Antibody Fv mutations against a bacterial DUF2922 domain-containing protein

The chemical problem at this site is to cover hydrophobic side chains, spread over helix, strand and loop, while satisfying the glutamine, lysine and backbone groups among them. The target is a bacterial DUF2922 domain-containing protein, and the binder is an antibody Fv. All structures and effects on binding here are computed, not measured.

Target sequence: MATTQTLQMSFINQAGTRTTISLDNPKDTLTEAEVVAAMDQIIAKNIFNTSGGDLVAKHSAQIIDRTVNVVFEQ

Starting Fv: VH: QVQLVQSGAEVKKPGASVKVSCKASGYYFMLHSIHWVRQAPGQGLEWMGYIFDLYGTTKYNEKFRGKATMTSDTSASTAYMELSSLRSDDTAVYYCARLSAPSLAFAYWGQGTTVTVSS VL: DIVMTQSPSTLSASVGDRVTITCKASQDISNELAWYQQKPGKAPKLLISDATSLESGVPSRFSGSGSGTEFTLTISSLQPDDFATYFCQQGSSSSDTFGQGTKLEIK

Backbone model:
Amino acid sequence: MATTQTLQMSFINQAGTRTTISLDNPKDTLTEAEVVAAMDQIIAKNIFNTSGGDLVAKHSAQIIDRTVNVVFEQ
Amino acid sequence: QVQLVQSGAEVKKPGASVKVSCKASGYYFMLHSIHWVRQAPGQGLEWMGYIFDLYGTTKYNEKFRGKATMTSDTSASTAYMELSSLRSDDTAVYYCARLSAPSLAFAYWGQGTTVTVSS
Amino acid sequence: DIVMTQSPSTLSASVGDRVTITCKASQDISNELAWYQQKPGKAPKLLISDATSLESGVPSRFSGSGSGTEFTLTISSLQPDDFATYFCQQGSSSSDTFGQGTKLEIK
Repeated sequence: MATTQTLQMSFINQAGTRTTISLDNPKDTLTEAEVVAAMDQIIAKNIFNTSGGDLVAKHSAQIIDRTVNVVFEQ
Repeated sequence: QVQLVQSGAEVKKPGASVKVSCKASGYYFMLHSIHWVRQAPGQGLEWMGYIFDLYGTTKYNEKFRGKATMTSDTSASTAYMELSSLRSDDTAVYYCARLSAPSLAFAYWGQGTTVTVSS
Repeated sequence: DIVMTQSPSTLSASVGDRVTITCKASQDISNELAWYQQKPGKAPKLLISDATSLESGVPSRFSGSGSGTEFTLTISSLQPDDFATYFCQQGSSSSDTFGQGTKLEIK
């Protein structure tokens, strides 16, 4: 049984649509303040280009837990 | 505590290249950009660009596009800047720096790496 | 690009003097301005962020003021340790830019 985590940071771009930036296997010590600061830096420094233009606002951030229960393996 | 430790001084001939390293510790390396700042002898500070380790995203000051190449190694928590086709006017101290969170000011600086280009 | 212009370029002063250094931005940068001190052979040291916020461990004789396009760094009573070069830096755009520097020299 394997559990993996992904941090997903979602933004609004200039076109008004959502863009999600993901970080695999975030550290267990990750705090809300660290995530918010990273998202603010991404917007302020225009770090990512998207097909919908620059990122202009934070939308949400979440950690997705994924557990794989192997039913069959050779 | 955030620390940025840079590689040692380099003496190079014109036409060579040099790769400066900046090893980071004390923070979540993937979630912060590392910026590079140049200071020629007796001159002010010039922002060169940054690398953001997540996805390897870079932005360059146009003055240094084609001259500088910024990369990172996530597993080593290290940013790199390579200068190509060195000329004597590339002689400078090169700093890496990180923004303070949440402010957008450079709170953390490497000790600087002196690159000397002479024939 | 946002151009940051410092004045004066060089300032001579005595211990105990009140010293003022100004920084002008070519466009409105709100409060997103920082001040740095640099001594020969050393990396710059952040003194003030967000125009007015004193960084931890920086002596209270340093203060910052201003918003928009005009900013001031003040040293209320100059000490021997304060002779250095000072830089302003704007952080409001995606490109960071520095002022040209002000060298503060002993008279």

H: and L: mark the binder's heavy and light chains, and residues without a prefix belong to the target. Numbering is sequential along each chain and follows no antibody scheme. Each variant is made from, and compared with, the baseline, meaning the best design so far.

1. With H:Y28N, the complex is likely looser than with the starting baseline. In CDR-H1, H:Tyr28 lies against Lys27 and Leu30 and hydrogen-bonds to the Lys27 backbone. Asparagine only grazes this region, probably because it lacks the ring's reach and surface. A new contact between H:Leu31 and Leu7 does not make up the difference.

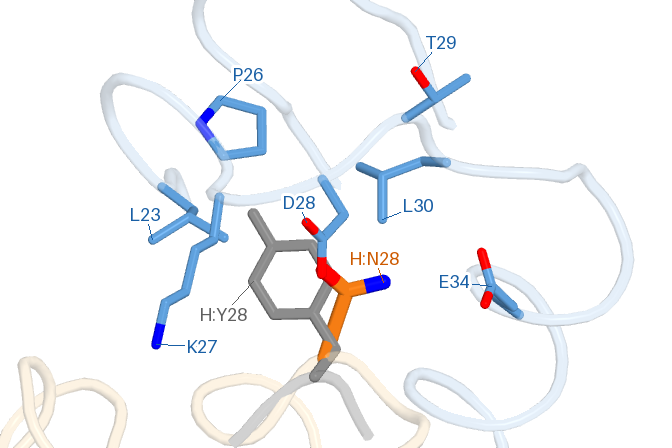
H:Y28N is shown with the old side chain in gray, the new one in orange, and target residues including Lys27 and Leu30 in blue. Here and below, any dashes link polar atoms that lie close in one sampled model; the discussion ignores those that don't recur across predictions.

2. Adding H:S33Q should make binding much weaker. H:Ser33 hydrogen-bonds to Gln41, on the target helix, through both its backbone and its side chain. The variant cannot be placed reliably on the target, so its contacts are unknown, but glutamine may be too long for such a close polar pairing.

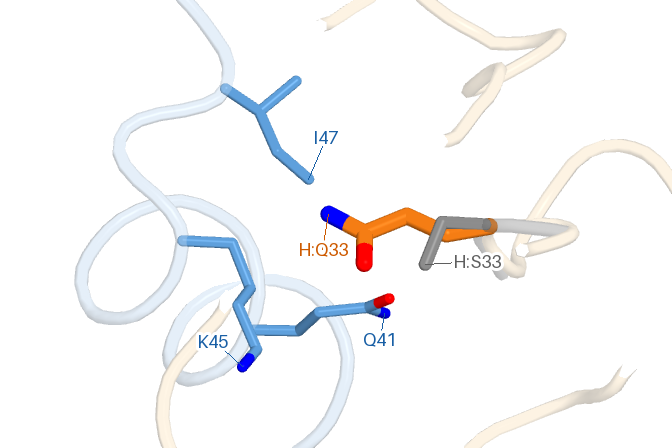
H:S33Q is laid onto the baseline pose beside Gln41, Lys45 and Ile47.

3. Given H:T57K, predicted binding rises sharply. In CDR-H2, threonine touches Ile47 alone, whereas lysine reaches Phe48 as well. No salt bridge appears, so the benefit plausibly comes from lysine's methylene groups covering more of this hydrophobic loop. The mutation joins the baseline.

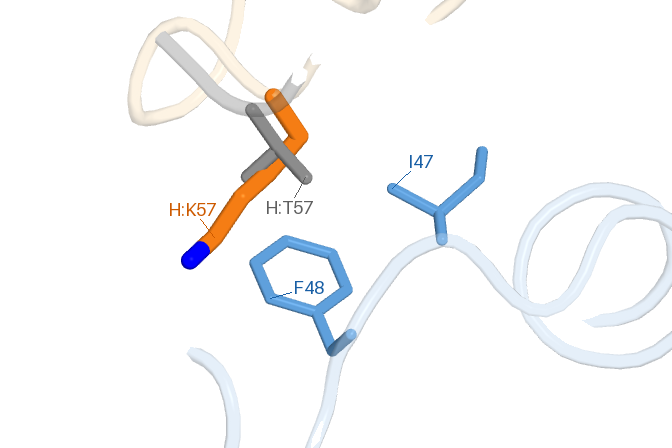
H:T57K is shown with Ile47 and Phe48.

4. On the new baseline, H:Y28N likely disfavors complex formation strongly. Here the tyrosine contacts Leu23 as well as Lys27 and Leu30, and still bonds to the Lys27 backbone. Asparagine trades all of that for a contact with Asp28, although H:Leu31 gains a backbone hydrogen bond to Gln41.

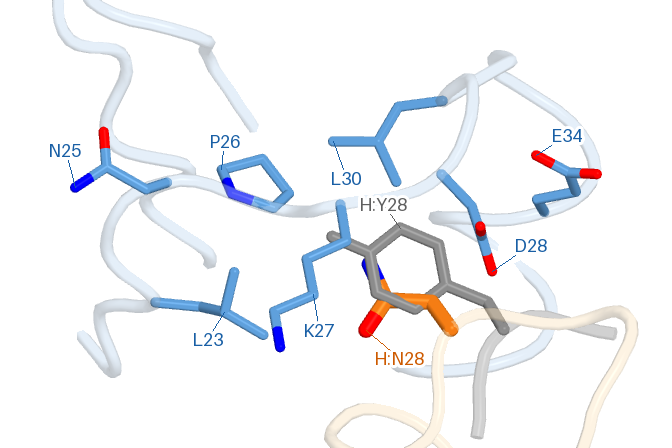
H:Y28N is shown with Leu23, Lys27, Asp28 and Leu30.

5. H:Y28G is predicted to be very unfavorable for binding. Without a side chain, the position barely brushes Lys27, and the ring's packing and hydrogen bond are gone. Glycine may also make the loop more flexible. The bond from H:Leu31 to Gln41 appears again, and again is not enough.

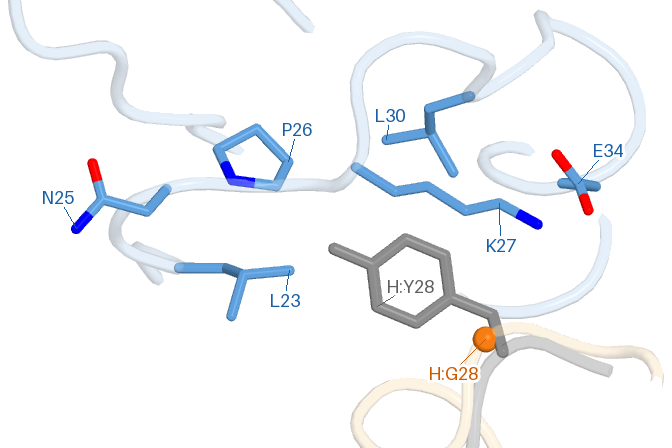
H:Y28G appears beside Leu23, Lys27 and Leu30.

6. For variant H:L54M, modelled affinity decreases relative to the baseline. H:Leu54 of CDR-H2 rests on Leu23, in a target strand. Methionine keeps that contact and adds Met9 and Ser22, but H:Leu31 loses its own hold on Leu23. The extra reach may come at the expense of neighboring packing.

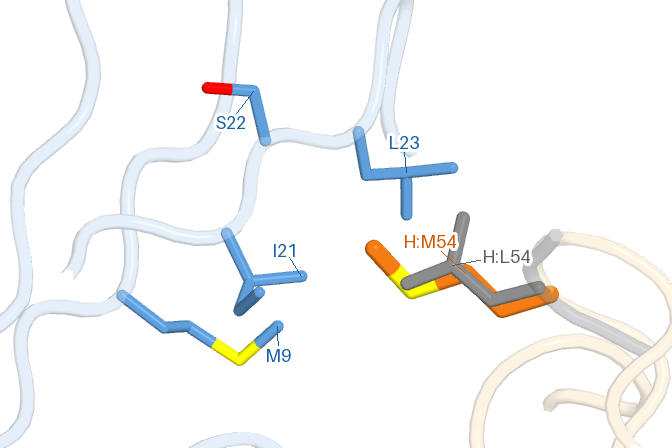
H:L54M is shown with Met9, Ile21, Ser22 and Leu23.

7. The complex bearing L:D96W is likely far looser than the baseline's. L:Asp96 in CDR-L3 forms a salt bridge with Lys45, which tryptophan cannot do. The variant has no dependable bound structure, so lost charge pairing and added bulk are only probable causes.

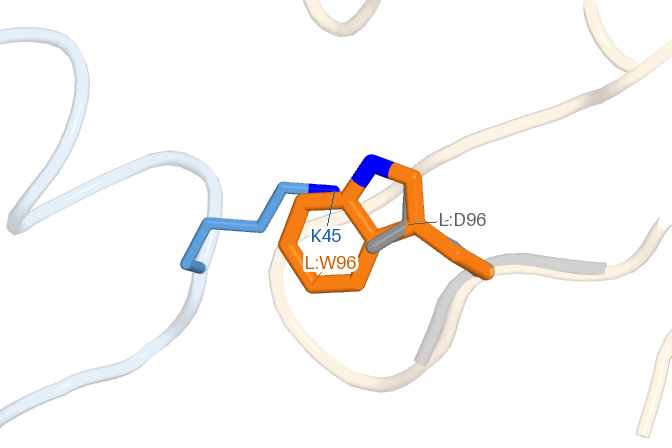
L:D96W is superimposed on the baseline pose next to Lys45.

8. Adding H:F52I should weaken binding. H:Phe52 in CDR-H2 spans Ile42, Ile47 and Phe48, while isoleucine retains only Ile47. Some contacts form elsewhere, including H:Leu54 with Phe48, but H:Tyr50 lets go of Lys45 and H:Leu99 of Gln41. A short, branched side chain seems unable to bridge this cluster.

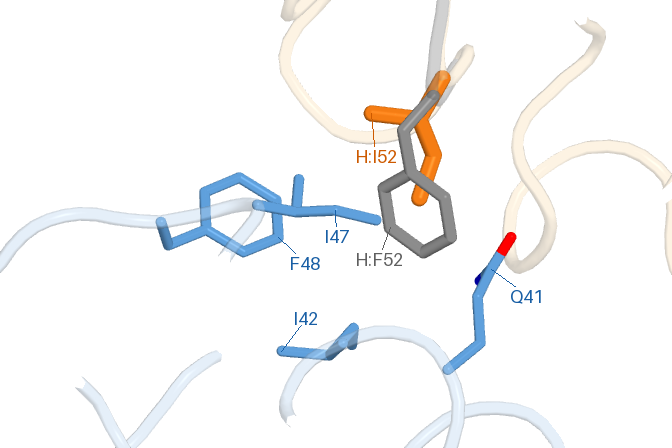
H:F52I is shown with Gln41, Ile42, Ile47 and Phe48.

9. With H:F52M, computed binding drops. Methionine reaches Ile42 and Ile47 but misses Phe48, while H:Leu31 gains its backbone bond to Gln41. Both aliphatic replacements lose direct contact with Phe48, which suggests that the flat ring offers something beyond hydrophobicity.

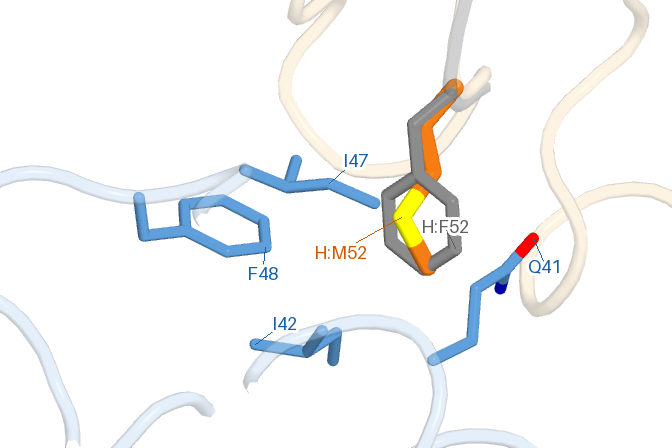
H:F52M appears among Gln41, Ile42, Ile47 and Phe48.

10. L:S94D likely leaves complex formation about unchanged. Serine sits against Lys45, so an acid here might seem a natural partner, yet aspartate makes no lasting target contact. H:Tyr50 and L:Ser93 also lose their interactions with Lys45. The contacts do not explain why this costs so little, and the baseline keeps serine.

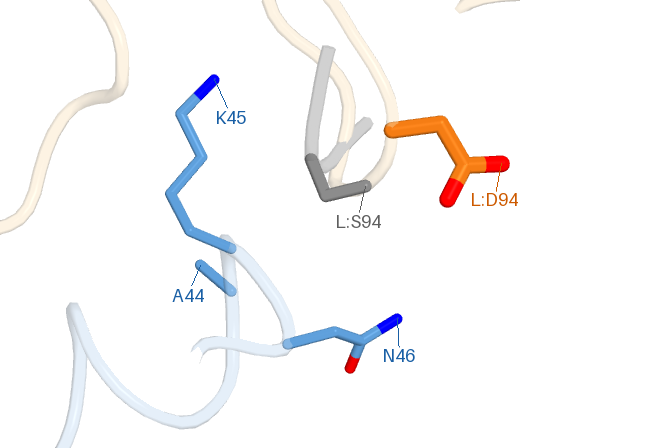
L:S94D is shown with Ala44, Lys45 and Asn46.

11. H:Y28A is expected to be strongly unfavorable for binding. Alanine only skims Lys27 and Leu30, giving up Leu23 and the backbone hydrogen bond. L:Ser93 and L:Ser94 also lose Lys45, though H:Leu31 bonds to Gln41. Since alanine and asparagine both suffer, glycine's flexibility is unlikely to be the main issue at this position: the common factor is the missing tyrosine.

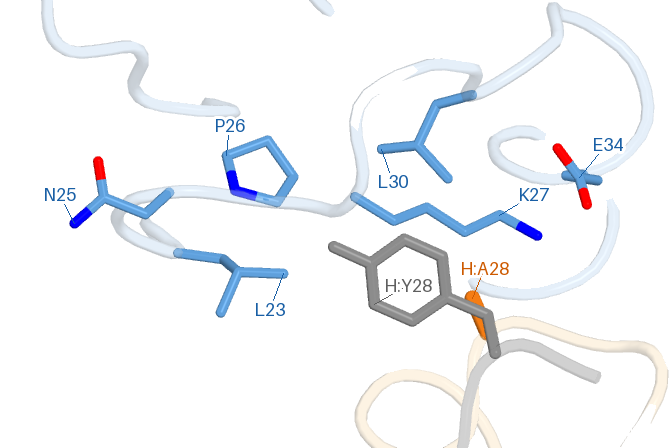
H:Y28A appears beside Leu23, Lys27 and Leu30.

12. Variant H:S33M has lower predicted affinity than the baseline. Methionine lies against Gln41, Lys45 and Ile47 but forfeits serine's hydrogen bonds to Gln41. H:Ser100 picks up a backbone bond to Gln41, while H:Tyr28 loses Leu23 and L:Ser93 loses Lys45. As with glutamine, a longer side chain appears a poor substitute for a small, well-placed hydroxyl.

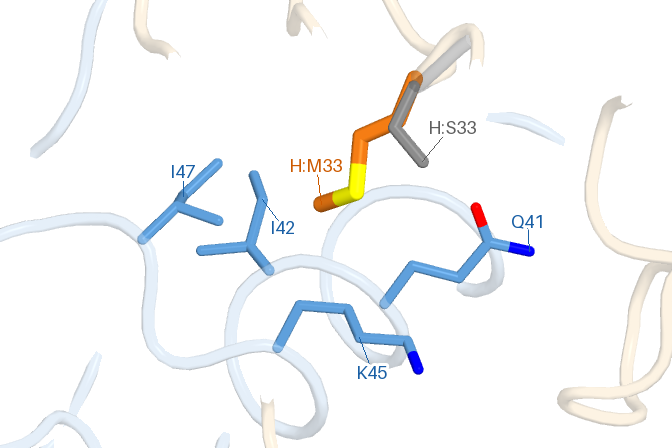
H:S33M is shown with Gln41, Ile42, Lys45 and Ile47.

13. With H:A101D, the complex is likely looser than with the baseline. H:Ala101 in CDR-H3 scarcely reaches Ala37 on the helix. Aspartate makes fuller contact, but sets a charge beside a methyl group with no salt bridge, which probably carries a desolvation cost. The backbone bond from L:Ser93 to Lys45 is lost too.

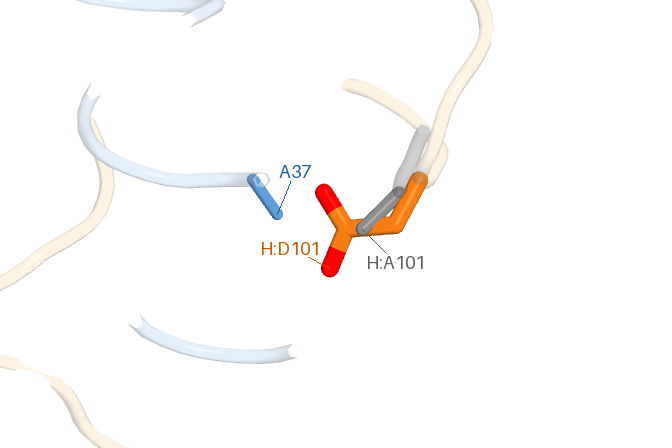
H:A101D is shown next to Ala37.

14. Adding H:M30I should make binding tighter. Both side chains meet Leu23 from CDR-H1, and the only new contact is between H:Phe52 and Gln41. The stiffer isoleucine may lose less freedom on binding, though the contacts alone do not settle the reason. It is carried forward alongside H:T57K.

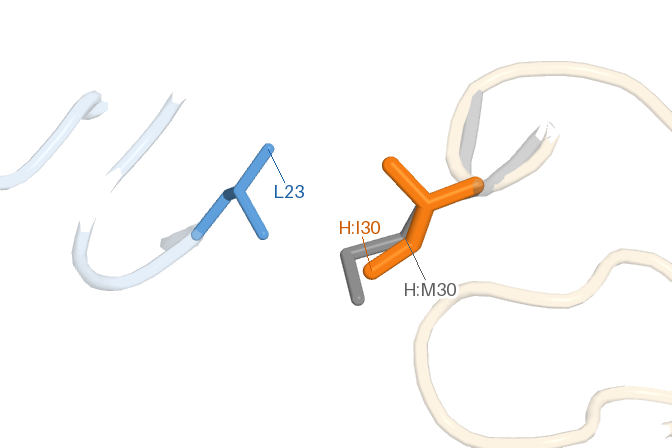
H:M30I is shown next to Leu23.

15. Given H:A101L, modelled binding rises. Where alanine only grazes Ala37, leucine settles against both Ala37 and Gln41, and H:Leu31 gains its backbone bond to Gln41. Aspartate also reaches Ala37 with the opposite outcome, so the added volume apparently needs to be nonpolar. Leucine enters the baseline.

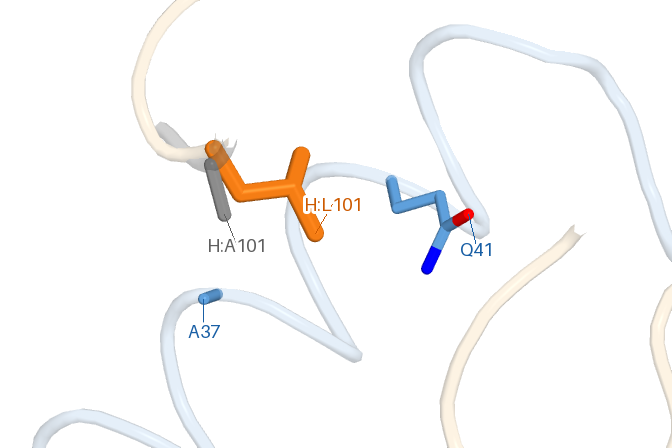
H:A101L is shown with Ala37 and Gln41.

16. H:H32M likely has little effect on complex formation. Histidine and methionine both make only glancing contact with Gln41, so this CDR-H1 side chain seems peripheral. H:Tyr55 loses its contact with Ile21 at no evident cost. The baseline keeps histidine.

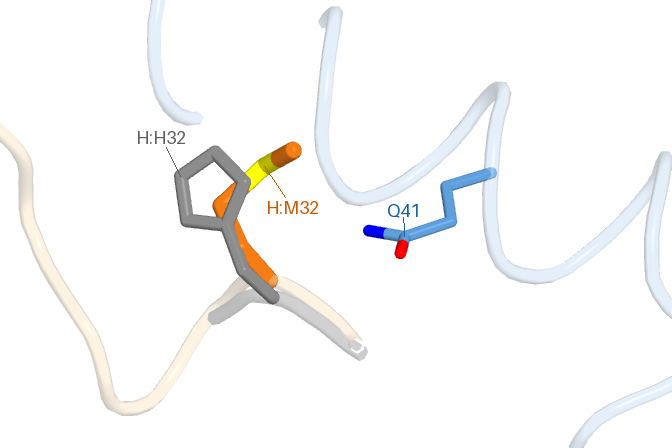
H:H32M appears beside Gln41.

17. H:F52W is predicted to be very unfavorable for binding. Tryptophan keeps Gln41, Ile42 and Ile47 and adds Ala38, but loses Phe48, and L:Ser93 no longer bonds to Lys45. The larger ring probably cannot sit as phenylalanine does. Every replacement tried here gives up Phe48, whether aromatic or not.

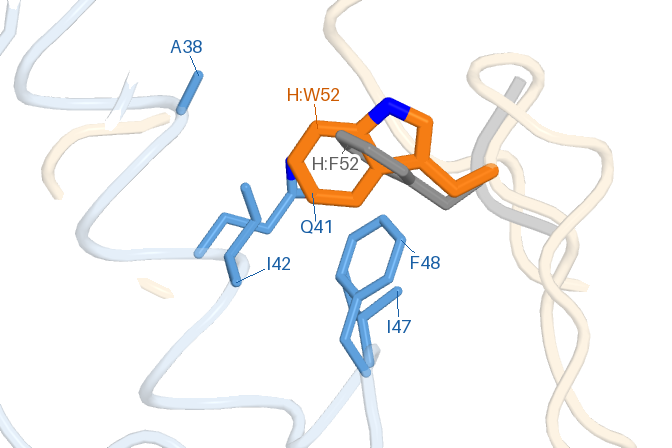
H:F52W is shown with Ala38, Gln41, Ile42, Ile47 and Phe48.

The best design overall is H:M30I + H:T57K + H:A101L. It is predicted to bind far better than the starting Fv, and its interface is modelled with confidence.

Final Fv: VH: QVQLVQSGAEVKKPGASVKVSCKASGYYFILHSIHWVRQAPGQGLEWMGYIFDLYGKTKYNEKFRGKATMTSDTSASTAYMELSSLRSDDTAVYYCARLSLPSLAFAYWGQGTTVTVSS VL: DIVMTQSPSTLSASVGDRVTITCKASQDISNELAWYQQKPGKAPKLLISDATSLESGVPSRFSGSGSGTEFTLTISSLQPDDFATYFCQQGSSSSDTFGQGTKLEIK

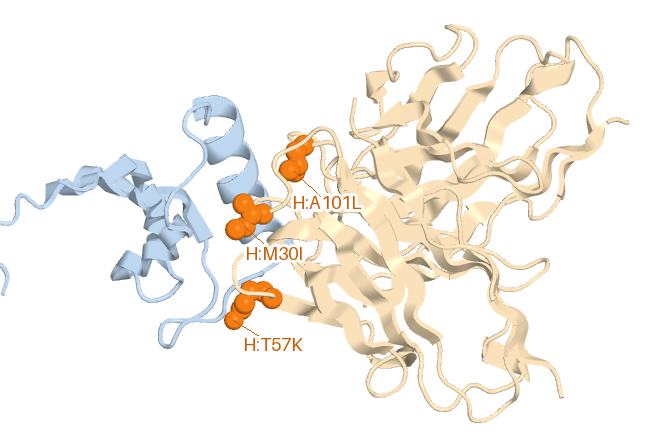
The whole final complex is shown with the target in pale blue, the binder in pale orange, and the side chains that differ from the start as orange spheres.

For this target, the predictions favor closely fitted nonpolar contacts around a few specific polar ones. The clearest anchors are H:Tyr28, which covers Leu23, Lys27 and Leu30 and bonds to the loop backbone, and H:Phe52, which spans Ile42, Ile47 and Phe48. On the polar side, Gln41 is best served by the small, hydrogen-bonding H:Ser33, and Lys45 by the acidic L:Asp96.

Around these, the predictions prefer branched aliphatic residues against Leu23 (H:Ile30 and H:Leu54), a nonpolar side chain reaching Ala37 and Gln41 (H:Leu101), and a long one across Ile47 and Phe48 (H:Lys57). H:Leu31, H:Tyr50, H:Tyr55, H:Leu99 and H:Leu104 also line the modelled interface, but no variant tests them.

The changes to avoid, on the same evidence, are shrinking H:Tyr28, lengthening H:Ser33, reshaping H:Phe52, putting an acid opposite Ala37, and swapping L:Asp96 for a bulky neutral residue. Touching more target residues is not enough in itself, as H:L54M and H:S33M both do so and still lower predicted binding.